A protein face built from strands poses a mixed chemical problem: charged side chains lie beside hydrophobic ones, and any polar group that a binder covers needs a partner to replace water. The site here was such a face, on a Nostocales protein of the cold-shock DNA-binding family, and the binder was a nanobody. All structures and binding outcomes below were computed, and none was measured.

Target: MQTPLQVTFRNVQSSATVESKIREYVEKLNKLYNRITSCRVVVDLPHRNQNKGKLYHVQIDLTVPQGELVINRNPSQNQSHTNLYVALHDAFDIAKRQLISHLDMQRKV

Starting nanobody: QVQLVESGGGLVQAGDSLRVSCAGSGFFSRANIVGWFRQAPGKEREFVASITIVGRENYADSVRGRFTISRDNAESMMYLQMNSLKPEDTAVYYCAASQGAFRRVREPDGYDYWGQGTQVTVSS

The two are predicted to dock like this:
Amino acid sequence: MQTPLQVTFRNVQSSATVESKIREYVEKLNKLYNRITSCRVVVDLPHRNQNKGKLYHVQIDLTVPQGELVINRNPSQNQSHTNLYVALHDAFDIAKRQLISHLDMQRKV
Amino acid sequence: QVQLVESGGGLVQAGDSLRVSCAGSGFFSRANIVGWFRQAPGKEREFVASITIVGRENYADSVRGRFTISRDNAESMMYLQMNSLKPEDTAVYYCAASQGAFRRVREPDGYDYWGQGTQVTVSS
């Protein structure tokens, strides 16, 4: 059963290809931890009219039984985020690390 | 650096509606999770509702279907629309915010910043 996923595009034209890529990342997280009950992703390009500063902002919210795991990365911290797929990869890598950290805390209790 | 100020509390009758607001400063418009708690006299502070930066809402069972949380990040505001109010909803309502990646949204210790509260009194 697929994890419920909602993708919102802000200041970016929606893309079925991008949504499919996000689905792939979410399913990888689901294999790591199968109690993710929903996922919401926002893809934003808040400075689109600044050609040199076109940095994507990807926000992720994973709902788990114990709470919410929110990745809200500041785009000004990584200039390679002019490429949306790099921004997505990096955001989901952070999500993966945070999820692993959450799981490790559970085992030590 | 966040300062939270609640407003909109008051005295209403059972069955009435009331909207309380929270104005936040600093990073409040980008806070990962914001929420409402309440505390009745002689009781522990209890969770009411929360909303994440991406719009994921959580509600206490006692208020689900009657209360609606919302957030306007552009105006750095959070709201709680309270419908079908009951005398047991009488409490001081607190605005709270958290910047952390993971939070137990239903627990007070999951929040880093708090307002001073606004009184809501529901008479029968």

Residues were numbered sequentially along each chain, not by an antibody scheme.

The first mutant carried leucine in place of Asn32, proline in place of Val54 and leucine in place of Phe102. It scored far below the starting design. Asn32 in CDR1 had hydrogen-bonded to target Asn72, Val54 in CDR2 had rested on the target's strands, and Phe102 in CDR3 had nestled against target Val64, Gln66 through Leu69, and His102. The mutant could not be placed reliably, so the damaging change was unclear.

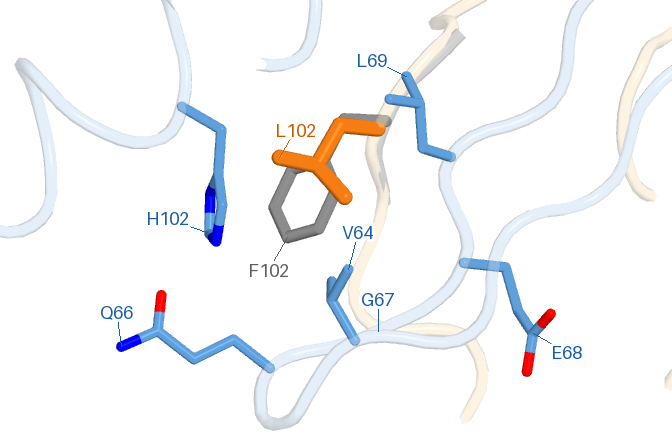
Leucine in place of Phe102 near target Val64, Leu69 and His102, with the old side chain gray, the new orange and the target's residues blue. Dashes in these pictures mark polar contacts in a single prediction; a bond that most other predictions lack is treated as absent in the text.

With serine in place of Asn32, arginine in place of Gly55 and tyrosine in place of Phe102, predicted affinity fell. Serine lost the bond to target Asn72. Arginine gave up glycine's backbone hydrogen bond to target Arg40 and brought positive charge near target Arg10, while tyrosine kept only the packing against target Leu69. Any of these could have contributed.

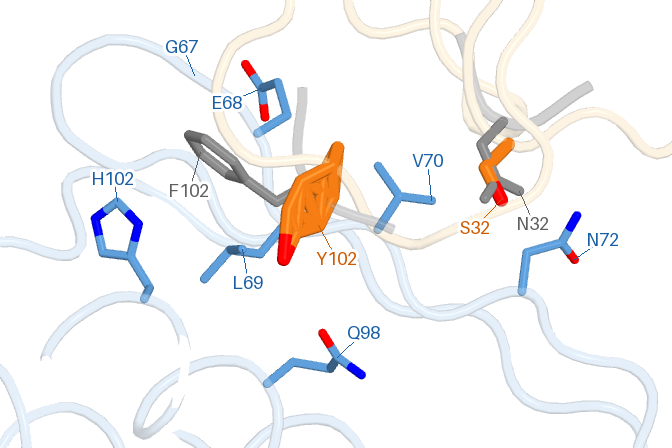
Tyrosine in place of Phe102 and serine in place of Asn32, near target Leu69, Val70 and Asn72.

Lysine in place of Asn58 gave a predicted loss. A hydrogen bond to target Glu68 became a salt bridge with added packing. Those contacts did not explain the result, though immobilizing and desolvating a lysine can cost more than an ion pair repays.

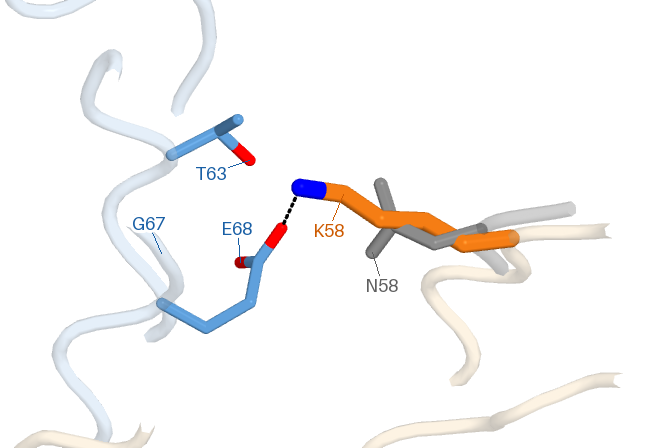
Lysine in place of Asn58, near target Glu68.

Leucine in place of Arg30, leucine in place of Ile53 and isoleucine in place of Val54 together scored far below the running best. Arg30 and Ile53 had only grazed the target, whereas Val54 had fitted against target Arg40, Val42, Gln59 and Asp61. Crowding there was possible, but no dependable complex emerged to show it.

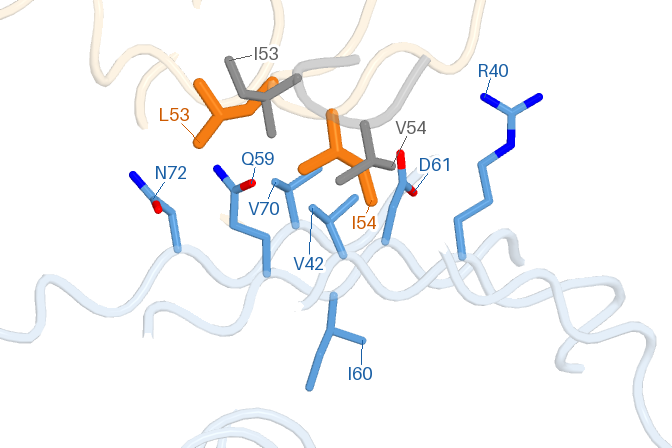
Isoleucine in place of Val54 and leucine in place of Ile53, near target Arg40, Gln59 and Asp61.

The next mutant combined threonine in place of Arg56, glutamine in place of Phe102 and threonine in place of Arg104. Predicted affinity fell steeply, and the binding geometry was uncertain. Arg104 had been peripheral, so likelier causes were removal of the phenyl ring or of Arg56, which had hydrogen-bonded to target Thr63 and paired with target Glu68.

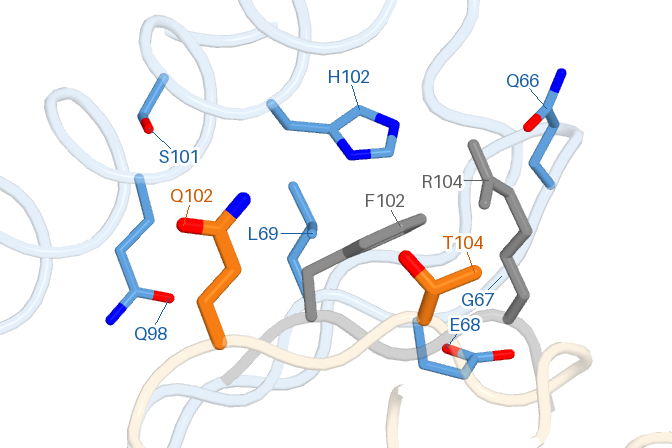
Glutamine in place of Phe102 and threonine in place of Arg104, near target Gln66, Gly67 and Leu69.

Arginine in place of Thr52, glycine in place of Arg56 and arginine in place of Ala101 brought a large predicted loss. Thr52 had sat among target Asp61, Glu68 and Val70, and Ala101 against target Gln98. Long arginines may not have fitted these spaces, although without a trustworthy structure this remained conjecture.

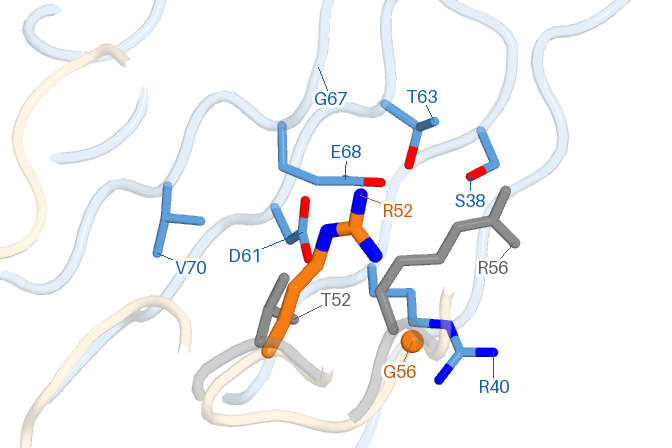
Arginine in place of Thr52 and glycine in place of Arg56, overlaid on the earlier pose near target Asp61, Thr63 and Glu68.

Threonine in place of Ala101 scored above the starting design and became the running best. It kept the backbone-to-backbone hydrogen bond with target Val70 and the contact with target Gln98, and added packing against target Leu69. The small branched side chain probably filled a little more space without disturbing the backbone pairing.

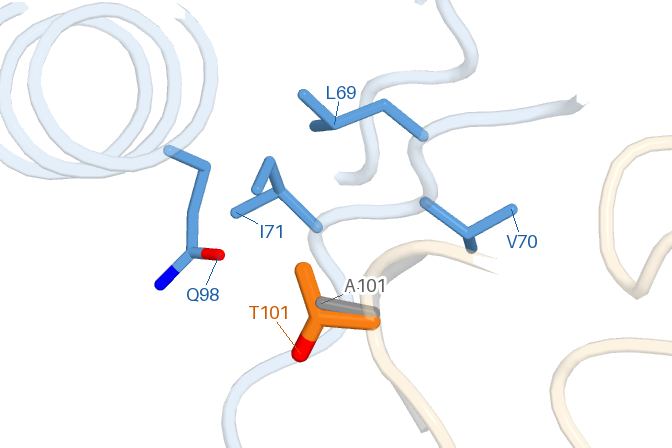
Threonine in place of Ala101, near target Leu69, Val70 and Gln98.

Onto that design went tyrosine in place of Ile33, asparagine in place of Thr52 and serine in place of Arg103. Predicted affinity rose, and all three mutations were carried forward. Where isoleucine had hardly reached target Glu68 and Val70, tyrosine packed against both and hydrogen-bonded to their backbone. Asparagine kept the bond to target Asp61 and added one to Glu68, while serine preserved the backbone pairing with that glutamate.

Nearby, binder Arg56 moved its salt bridge from target Glu68 to Asp61 and its hydrogen bond from target Thr63 to Ser38, and binder Asn32 lost its bond to target Asn72. The richer polar network plausibly helped, but no single mutation could be credited.

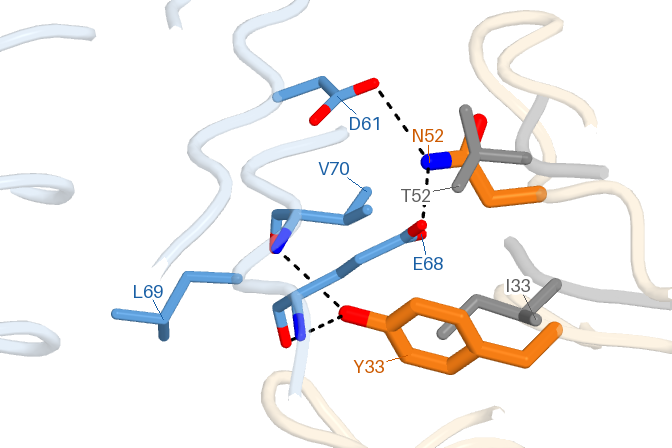
Asparagine in place of Thr52 and tyrosine in place of Ile33, near target Asp61, Glu68 and Val70.

Phenylalanine in place of Thr101 scored about level with the running best and was not kept. The backbone bond to target Val70 held, and the ring reached target Ile71, Ile94 and Gln98. However, binder Gly55 lost its bond to target Arg40 and binder Phe102 left target Leu69, perhaps cancelling the benefit.

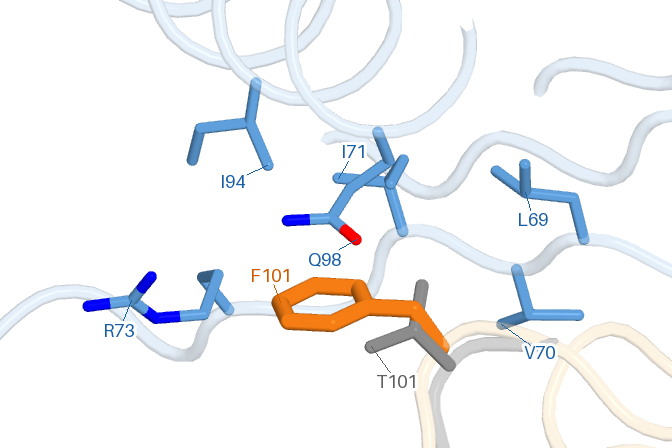
Phenylalanine in place of Thr101, near target Ile71, Ile94 and Gln98.

With isoleucine in place of Gly55, methionine in place of Phe102 and proline in place of Ser103, predicted affinity fell sharply. No credible binding arrangement was found. Gly55 and Ser103 had both bonded to the target through their backbones, which branched isoleucine could strain and proline, lacking an amide hydrogen, could disrupt. The aromatic ring was gone as well.

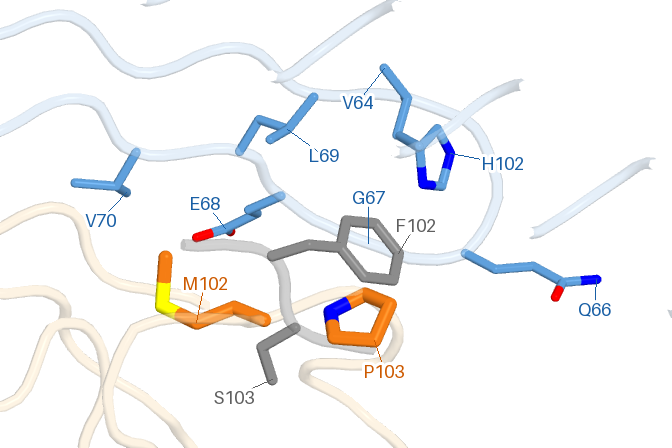
Methionine in place of Phe102 and proline in place of Ser103, overlaid on the earlier pose near target Glu68 and Leu69.

Alanine in place of Thr101, a reversion, left predicted affinity essentially unchanged, and threonine stayed. Both made the backbone bond to target Val70. Threonine no longer showed its earlier packing in this background, which may be why its extra atoms mattered little.

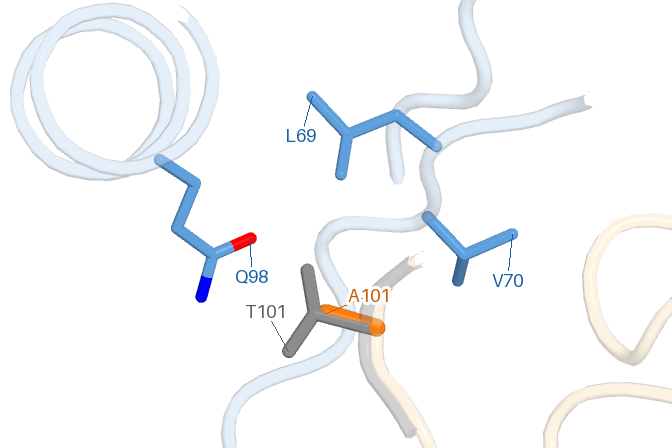
Alanine in place of Thr101, near target Leu69, Val70 and Gln98.

Phenylalanine in place of Ser103 scored below the running best. The backbone bond with target Glu68 survived, and binder Phe102 even gained contact with target Val64, so the contacts offered no clear cause. The new ring found no packing partner on the target.

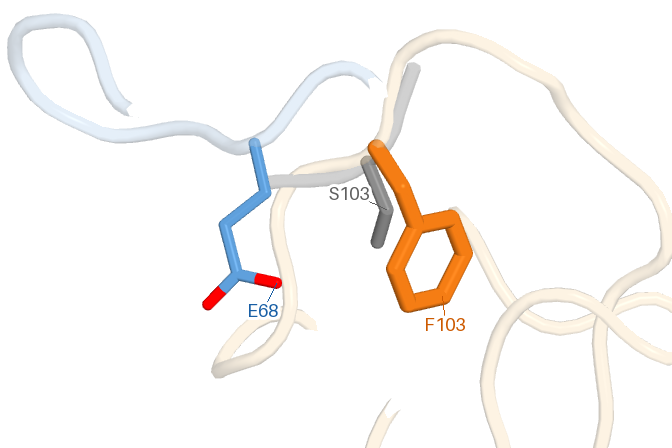
Phenylalanine in place of Ser103, near target Glu68.

Lysine in place of Phe102 produced a large predicted loss by itself. The ring had lain against target Gly67, Glu68, Leu69 and His102, and the mutant had no well-defined placement. A flexible, charged chain apparently could not replace that flat nonpolar surface.

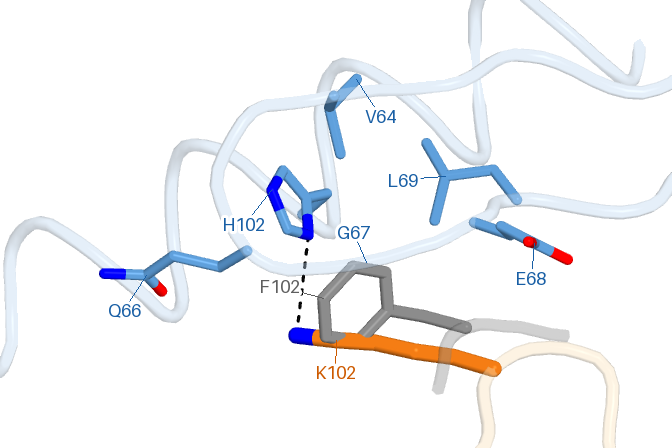
Lysine in place of Phe102, near target Gly67, Leu69 and His102.

For valine in place of Tyr33, predicted affinity fell. Valine only brushed target Glu68, losing tyrosine's packing and its hydrogen bonds to the backbone of target Glu68 and Val70. The position seemed to need reach, a polar tip or both.

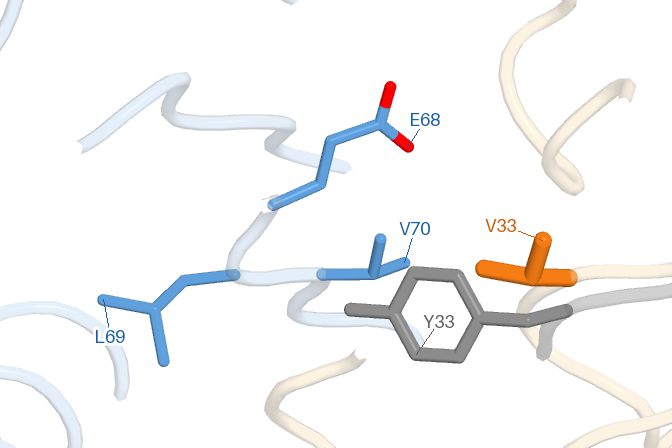
Valine in place of Tyr33, near target Glu68 and Val70.

Aspartate in place of Asn32, leucine in place of Phe102 and methionine in place of Arg104 scored far below the running best. Asn32 had leaned on target Val70, while Arg104 had only skimmed target Gln66 and Gly67. The modelled complex was too uncertain to interpret, but the loss echoed every other mutant that replaced Phe102.

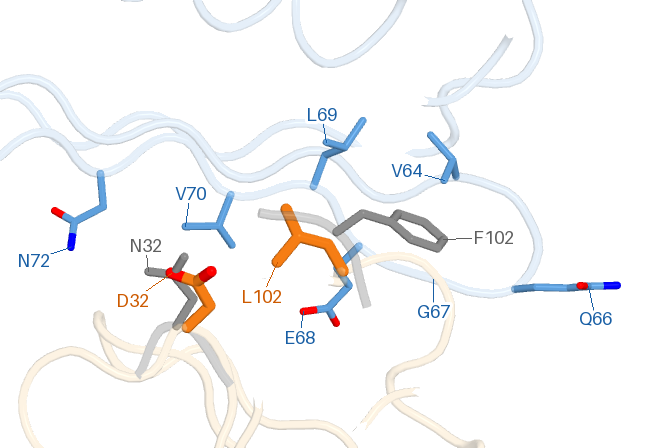
Leucine in place of Phe102 and aspartate in place of Asn32, overlaid on the earlier pose near target Leu69, Val70 and Asn72.

Methionine in place of Tyr33 came out as a predicted loss. It still packed against target Glu68, but lost the packing on target Val70 and both hydrogen bonds. Taken with valine, this suggested that hydrophobic reach alone could not match tyrosine's ring and hydroxyl.

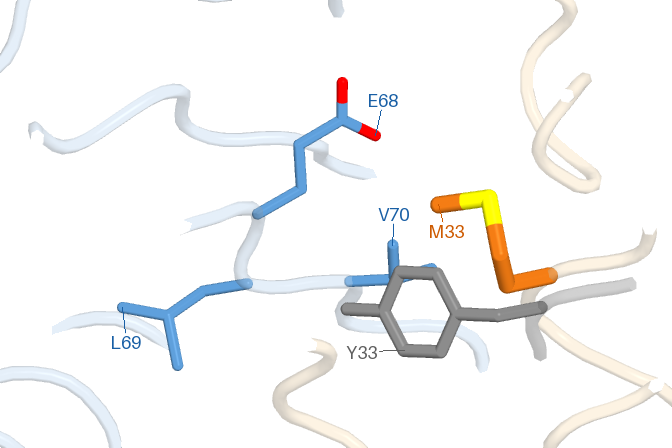
Methionine in place of Tyr33, near target Glu68 and Val70.

The best design overall carried tyrosine in place of Ile33, asparagine in place of Thr52, threonine in place of Ala101 and serine in place of Arg103. It scored far above the start, and its interface was predicted with moderate confidence.

Final nanobody: QVQLVESGGGLVQAGDSLRVSCAGSGFFSRANYVGWFRQAPGKEREFVASINIVGRENYADSVRGRFTISRDNAESMMYLQMNSLKPEDTAVYYCAASQGTFSRVREPDGYDYWGQGTQVTVSS

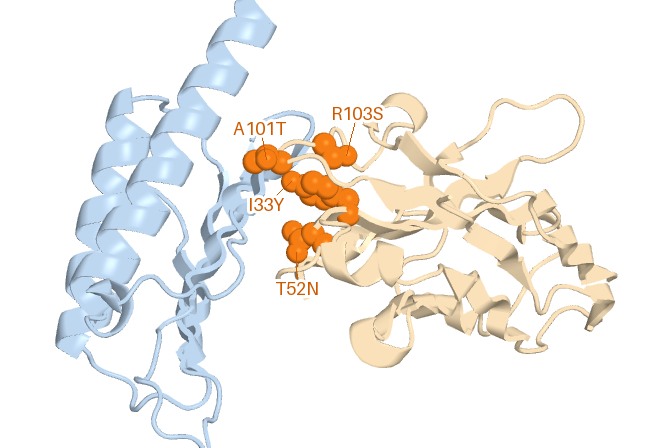
The final complex, with the target pale blue, the binder pale orange and the side chains that differ from the start as orange spheres.

The predictions favored a binder that paired its CDR3 backbone, at positions 101 and 103, with target Val70 and Glu68, and held phenylalanine between them against target Leu69 and His102. Binder position 101 accepted alanine, threonine or phenylalanine, whereas 103 did better with serine than with phenylalanine. They also favored tyrosine at binder position 33, bonding to the same target strand, and neutral hydrogen-bonding side chains at 52 and 58 facing target Glu68. Binder Val54, Gly55 and Arg56 covered the area around target Arg40 and Asp61, though none was tested alone.

The single changes to avoid were lysine at binder position 58 or 102, valine or methionine at 33, and phenylalanine at 103. Proline in the contact loops and bulky residues at 55 were also suspect, but appeared only alongside other mutations.